Client: A tryptophan sits in a loop at the binding site of my target, a retroviral aspartyl protease from a Chloroflexota bacterium. How does my nanobody meet it?

The target: MGTFNVTVEVAAGPDGPFEAMEALVDTGATFSLVPASILRRLGIEPTHRRRFMIADGSSVERDAGWGMFRIDGLESPSLVIFGDEGAWPLLGAFTLEAFGLGVDPVQQELIPVDGYLVGIRMDNGS

The starting nanobody: DVQLVESGGGLVQPGGSLRLSCAASGFTFSSSIMGWFRQAPGKEREFIGSINWDTKSTFYAVSEKGRFTISRDNSKNTLYLQMNSLRPEDTAVYYCAAASEYNFDSYSYWGQGTLVTVSS

In silico complex, binder last:
Amino acid sequence: MGTFNVTVEVAAGPDGPFEAMEALVDTGATFSLVPASILRRLGIEPTHRRRFMIADGSSVERDAGWGMFRIDGLESPSLVIFGDEGAWPLLGAFTLEAFGLGVDPVQQELIPVDGYLVGIRMDNGS
Amino acid sequence: DVQLVESGGGLVQPGGSLRLSCAASGFTFSSSIMGWFRQAPGKEREFIGSINWDTKSTFYAVSEKGRFTISRDNSKNTLYLQMNSLRPEDTAVYYCAAASEYNFDSYSYWGQGTLVTVSS
Repeated sequence: MGTFNVTVEVAAGPDGPFEAMEALVDTGATFSLVPASILRRLGIEPTHRRRFMIADGSSVERDAGWGMFRIDGLESPSLVIFGDEGAWPLLGAFTLEAFGLGVDPVQQELIPVDGYLVGIRMDNGS
Repeated sequence: DVQLVESGGGLVQPGGSLRLSCAASGFTFSSSIMGWFRQAPGKEREFIGSINWDTKSTFYAVSEKGRFTISRDNSKNTLYLQMNSLRPEDTAVYYCAAASEYNFDSYSYWGQGTLVTVSS
């Protein structure tokens, strides 16, 4: 599956202010991730911690919080992971589901998904 | 093997400008996210900014306040940092780094650094 950037906006709440950023779409990532310095600037505070397995088999803990995301004019709250300084923002599966979005891997774009994300193949070709 | 080689550092007066370059080899530069970092004496390494392979999408740390501009030339495998309105607080070793596309911890390759000194 290829990866691609989309523009997302993030805010602490629905009243903004929103900050636009390019996020890399990564359906292999459970949660969206934004560098902690951006989240703190927006006024988003961590509410809990989450543990993750990383590629070398070890685990890491990261702060997690809630942000308001805006994609193509639609808004939804979403869990967001506080990333290390310099991390590229990621748009993960949790946020995509909150917006009812999936990925077209051929066209490399976000597409609407009507209720099912698991295992249903379309028989009319790709 | 991957190599990142910074150049362009030196002594500059406050208010001056410098352009740093980073020559990259040993990986597919045109599909990599690239970043600049710096480390002042006695301080932790600090993120400056990064640029996507599309050459247009950039992400800067808050502390830069529009004084620094990152660019890249994929045909020359070279990353650039234009620094303007330099201050003594910008004195540091500046590092080029290459990120993994899929790892949010995420800068896997580093250059040796180039020293920038801002002093009258």

Consultant: Numbering each chain sequentially, that is target W88, and binder I33, S50, N52 and S57, from CDR1 and CDR2, gather around it. CDR3 reaches target R62, G86 and L90. All structures and outcomes here are computed rather than measured, so real binding may differ.

Client: The start is our first reference, and all swaps are in the binder. N52 hydrogen-bonds to target N5 and touches target W88, while F104 rests on target L90. Does N to P at position 52, with F to L at 104, improve recognition?

Consultant: No, predicted recognition worsens, and no reliable pose emerges. Proline lacks asparagine's hydrogen-bonding amide and may distort CDR2, though either swap could be responsible.

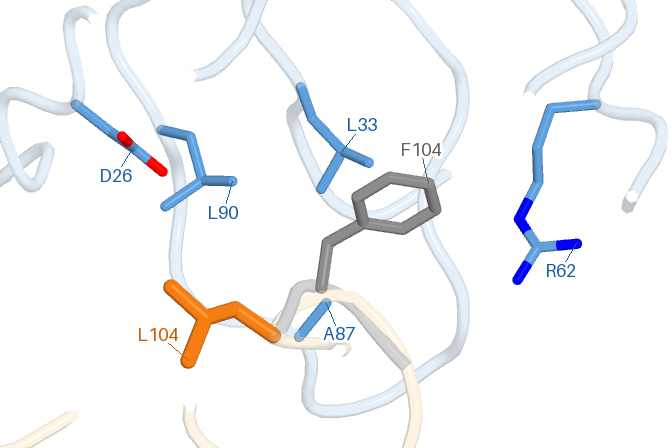
F to L at 104 near target L33, R62 and L90, with the old side chain gray, the new one orange and target residues blue. Each close-up shows one of several predicted models, with close polar atoms joined by dashes; the text counts only contacts that most of the models share.

Client: I33 and S50 lie against target W88, I51 grazes it, and E101 has no steady partner. Could I to S at 33, S to I at 50, I to F at 51 and E to Q at 101 weaken the interaction?

Consultant: Yes, they likely weaken it. The placement is uncertain, but reshaping several of the tryptophan's neighbors may spoil its fit.

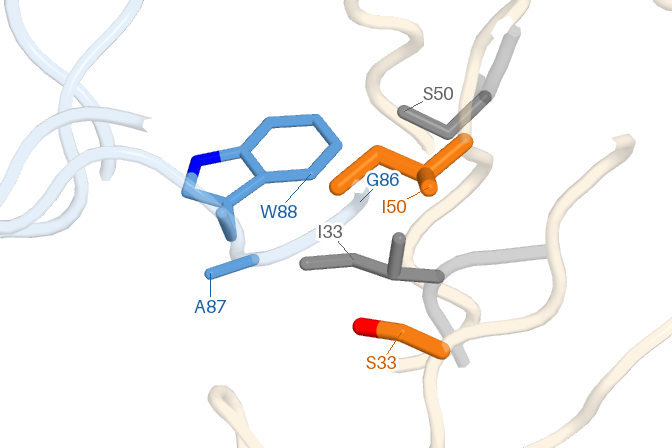
S to I at 50 and I to S at 33, near target G86, A87 and W88.

Client: I33 touches target W88, and W53 touches target L24. With I to Y at 33 and W to Q at 53, would the binder lose grip?

Consultant: Yes, its predicted grip loosens, with no clear pose. Tyrosine may crowd target W88, and glutamine offers the leucine less nonpolar surface.

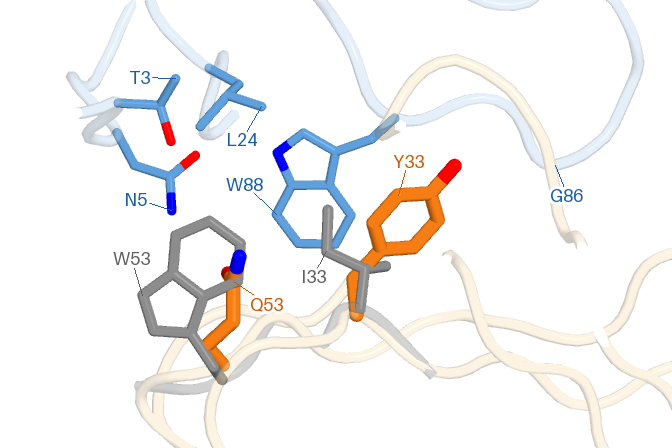
I to Y at 33 and W to Q at 53, overlaid on the reference pose near target L24 and W88.

Client: How does S to I at 50 with W to S at 53 fare against the reference? The old residues meet target W88 and L24, respectively.

Consultant: It is predicted to fare worse. Its contacts are unresolved, but serine probably cannot cover the leucine as a broad ring does.

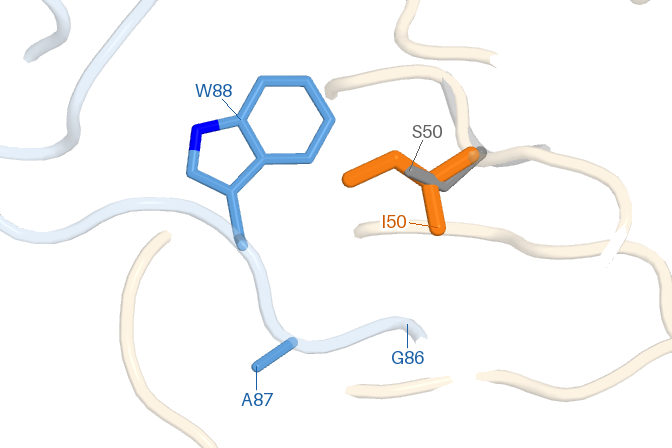
S to I at 50, overlaid on the reference pose near target G86, A87 and W88.

Client: S57 touches target E22 and W88, E101 lacks a partner, F104 meets target L90, and D105 forms a salt bridge with target R62. What happens to binding with S to F at 57, E to Y at 101, F to W at 104 and D to G at 105?

Consultant: It likely goes down. With so many swaps and no dependable pose, the cause stays open.

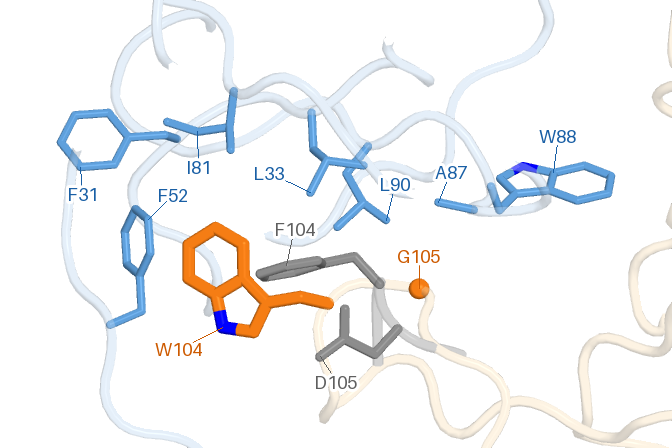
F to W at 104 and D to G at 105, near target L33, F52, W88 and L90.

Client: S50 borders target W88, and F104 borders target L90. Sort S to V at 50 with F to W at 104: stronger binder, weaker binder or no change?

Consultant: Weaker binder, by prediction. Both side chains grow, so crowding is plausible, though there is no trustworthy structure to show it.

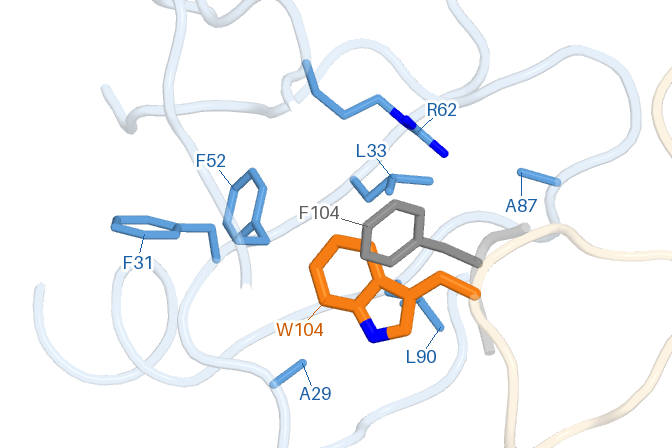
F to W at 104, near target F31, L33, F52 and L90.

Client: Starting from those same contacts, does S to F at 50 with F to I at 104 improve recognition?

Consultant: No, it is expected to worsen, and the pose is unsettled. Position 50 may have room only for something small beside target W88.

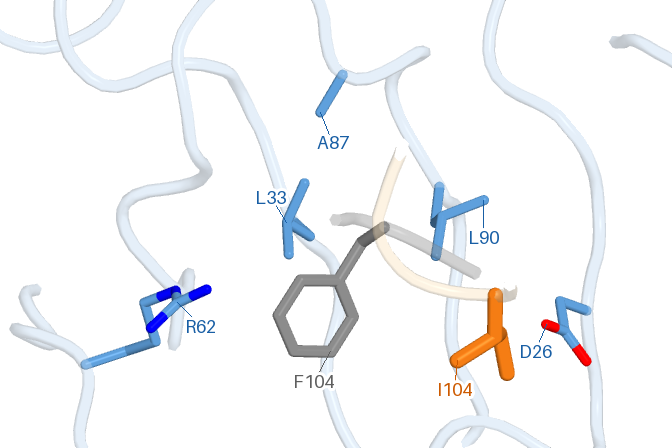
F to I at 104, overlaid on the reference pose near target L33, R62 and L90.

Client: I33 and N52 flank target W88, with N52 also bonding to target N5. Could I to V at 33 and N to D at 52 weaken the interaction?

Consultant: Yes, they likely do. The new contacts are unclear, but valine trims the nonpolar surface, and aspartate's charge may be costly to bury.

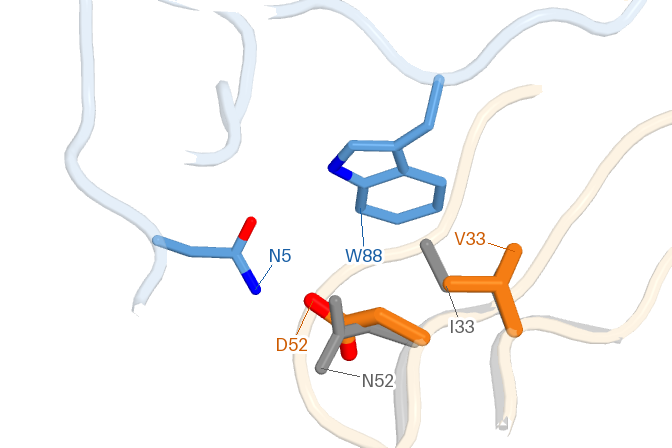
N to D at 52 and I to V at 33, overlaid on the reference pose near target N5 and W88.

Client: Would a variant with N to M at 52 and N to D at 103 lose grip? N52 meets target N5 and W88, while N103 holds nothing consistently.

Consultant: No, its predicted grip stays about the same, although its placement is doubtful. Methionine's nonpolar packing might offset the lost hydrogen bond.

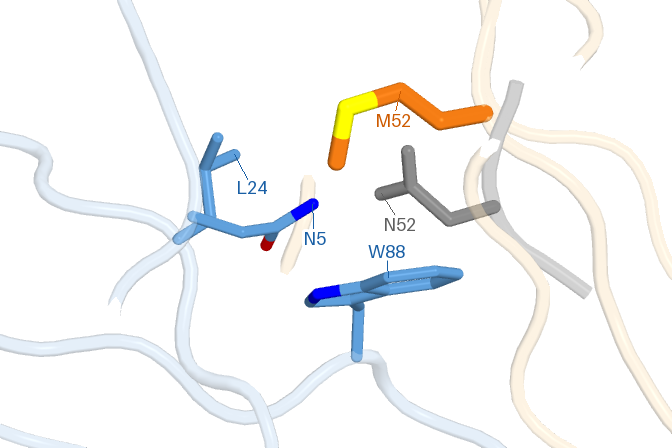
N to M at 52, near target N5, L24 and W88.

Client: I33 leans on target W88, which I51 only brushes. How does I to R at 33 with I to V at 51 fare?

Consultant: Worse than the reference, in the prediction, and without a convincing pose. A long, charged arginine may be a poor substitute for compact isoleucine against that ring.

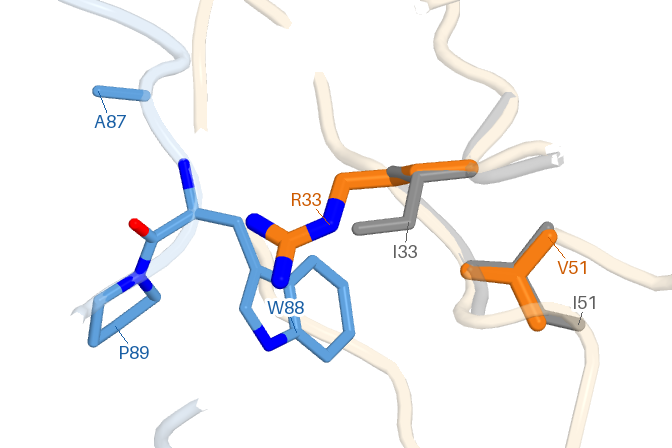
I to R at 33 and I to V at 51, overlaid on the reference pose near target A87, W88 and P89.

Client: N52 and S57 share target W88 and reach target N5 and E22, respectively. What happens to binding with N to R at 52 and S to Q at 57?

Consultant: It likely drops. No firm pose results, but longer polar side chains may be hard to fit there.

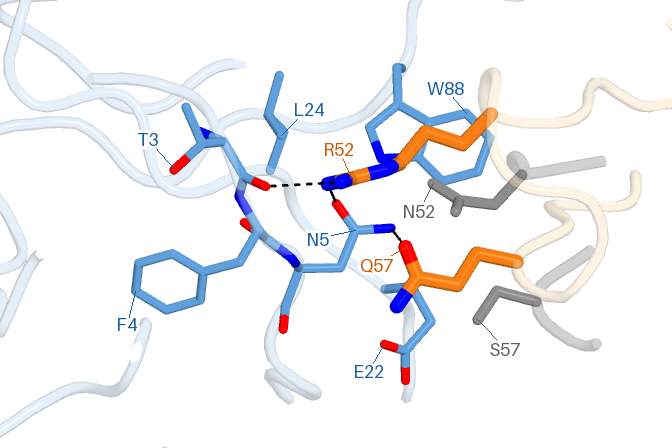
N to R at 52 and S to Q at 57, near target N5, E22, L24 and W88.

Client: S57 contacts target E22 and W88, and T58 skims the latter. Is S to R at 57 with T to F at 58 stronger, weaker or unchanged?

Consultant: Weaker, as modelled. Arginine could in principle pair with target E22, but no reliable pose supports that, and the added bulk may interfere.

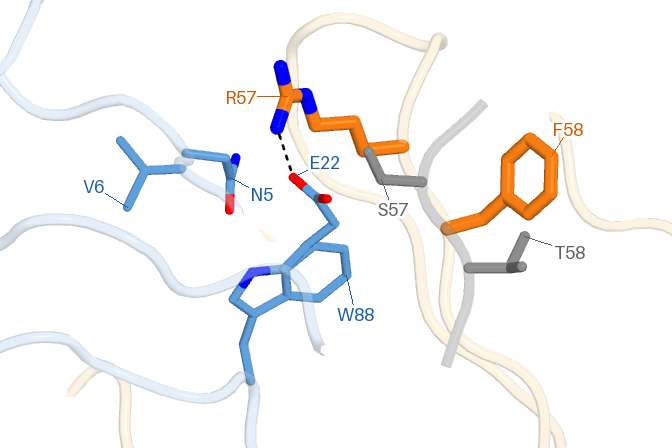
S to R at 57 and T to F at 58, near target N5, E22 and W88.

Client: S57 sits against target E22 and W88, and D105 pairs with target R62. Does S to K at 57 with D to W at 105 improve recognition?

Consultant: No, computed recognition declines, and the contacts are uncertain. Position 57 may prefer a small residue, though its replacements all come with other swaps.

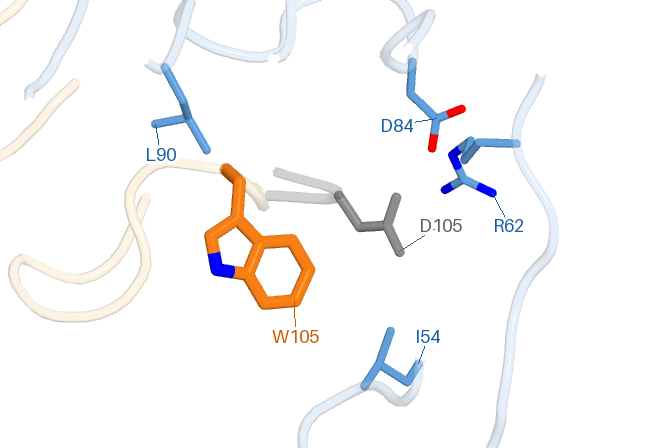
D to W at 105, overlaid on the reference pose near target I54, R62, D84 and L90.

Client: S50 touches target W88, while Y102 has no lasting contact. Could S to H at 50 and Y to D at 102 weaken the interaction?

Consultant: Yes, that is likely. The pose is ill-defined, but the result again fits a shortage of room at position 50.

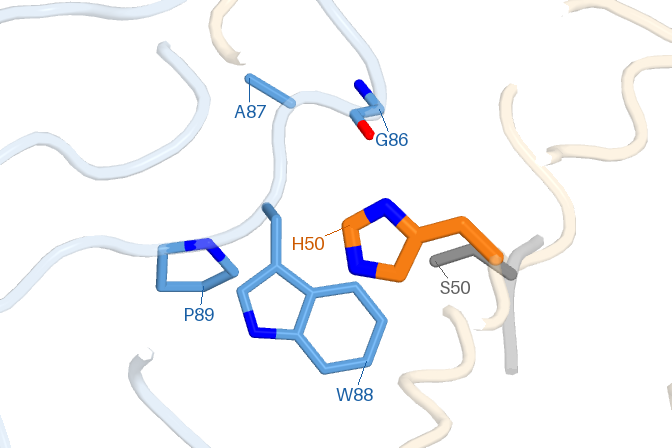
S to H at 50, near target G86, A87, W88 and P89.

Client: N52 bonds to target N5 and touches target W88, and Y102 is unengaged. With N to F at 52 and Y to G at 102, would the binder lose grip?

Consultant: No, its predicted grip tightens greatly, and this variant becomes the reference. Binder F52 lies against target N5, L24 and W88, while G102 just brushes target A55. The ring probably fills a nonpolar space between the leucine and the tryptophan, outweighing the lost hydrogen bond. Glycine may also let CDR3 bend differently, so neither swap gets sole credit.

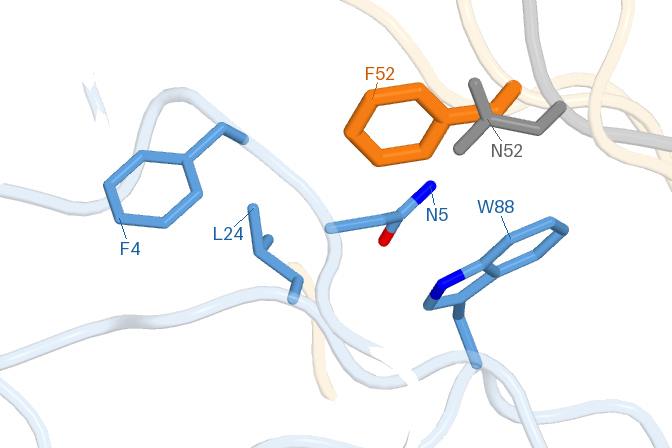
N to F at 52, near target F4, N5, L24 and W88.

Client: In this reference, F104 touches target L24, D105 pairs with target R62, and S31 and S106 have no steady partners. How does a variant fare with S to T at 31, F to Y at 104, D to V at 105 and S to Y at 106?

Consultant: It is predicted to fare better, and all four swaps carry forward. Y104 keeps target L24, V105 meets target L33, and T31 stays unengaged. Y106 rests on target I54 and R62, hydrogen-bonding to the arginine. The salt bridge thus seems dispensable, perhaps because the new packing compensates.

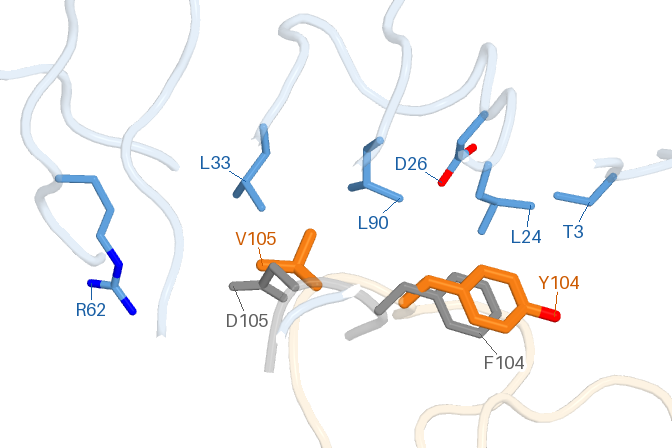
F to Y at 104 and D to V at 105, near target L24, L33, R62 and L90.

Client: Y106 now holds target I54 and R62, and E101 still has no regular contact. What happens to binding with E to R at 101 and Y to M at 106?

Consultant: It likely goes up, making this the reference. R101 reaches target M1, while M106 only grazes target V60, R62 and D84. Elsewhere, binder G102 gains a backbone-to-backbone hydrogen bond with target A55, N103 meets target I54, and V105 adds target F52. The benefit may come from CDR3 settling differently as a whole.

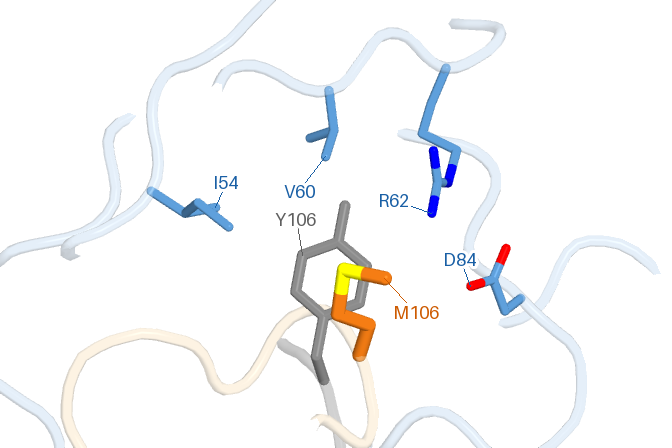
Y to M at 106, near target I54, V60, R62 and D84.

Client: Which design is best overall?

Consultant: That last variant, which has a confidently modelled interface and is predicted to bind far better than the start. It carries T31, F52, R101, G102, Y104, V105 and M106.

Its sequence: DVQLVESGGGLVQPGGSLRLSCAASGFTFSTSIMGWFRQAPGKEREFIGSIFWDTKSTFYAVSEKGRFTISRDNSKNTLYLQMNSLRPEDTAVYYCAAASRGNYVMYSYWGQGTLVTVSS

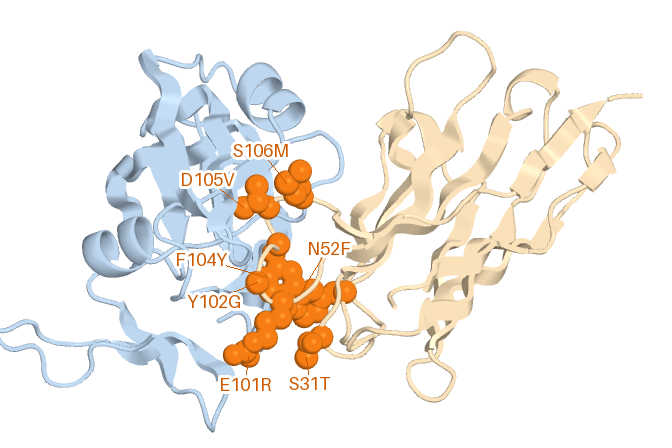
The whole final complex, with the target pale blue, the binder pale orange and side chains that differ from the start as orange spheres.

Client: So what does this target want from a binder?

Consultant: The predictions favor a close, largely nonpolar fit around target W88: isoleucine at binder position 33, small serines at 50 and 57, and aromatic rings at 52 and 59. Binder F52, W53 and Y104 cover target L24. Framework F47 meets target E85 and G86, and binder Y107 hydrogen-bonds to that glycine's backbone.

In CDR3, they favor R101 against target M1, glycine at 102 beside target A55, N103 on target I54, and a compact nonpolar residue at 105 against target L33 and F52.

They argue against enlarging 50 or 57, replacing I33 or W53, putting proline or a charge at 52, and using leucine, isoleucine or tryptophan at 104. No swap appears alone, so each preference is an inference from combinations.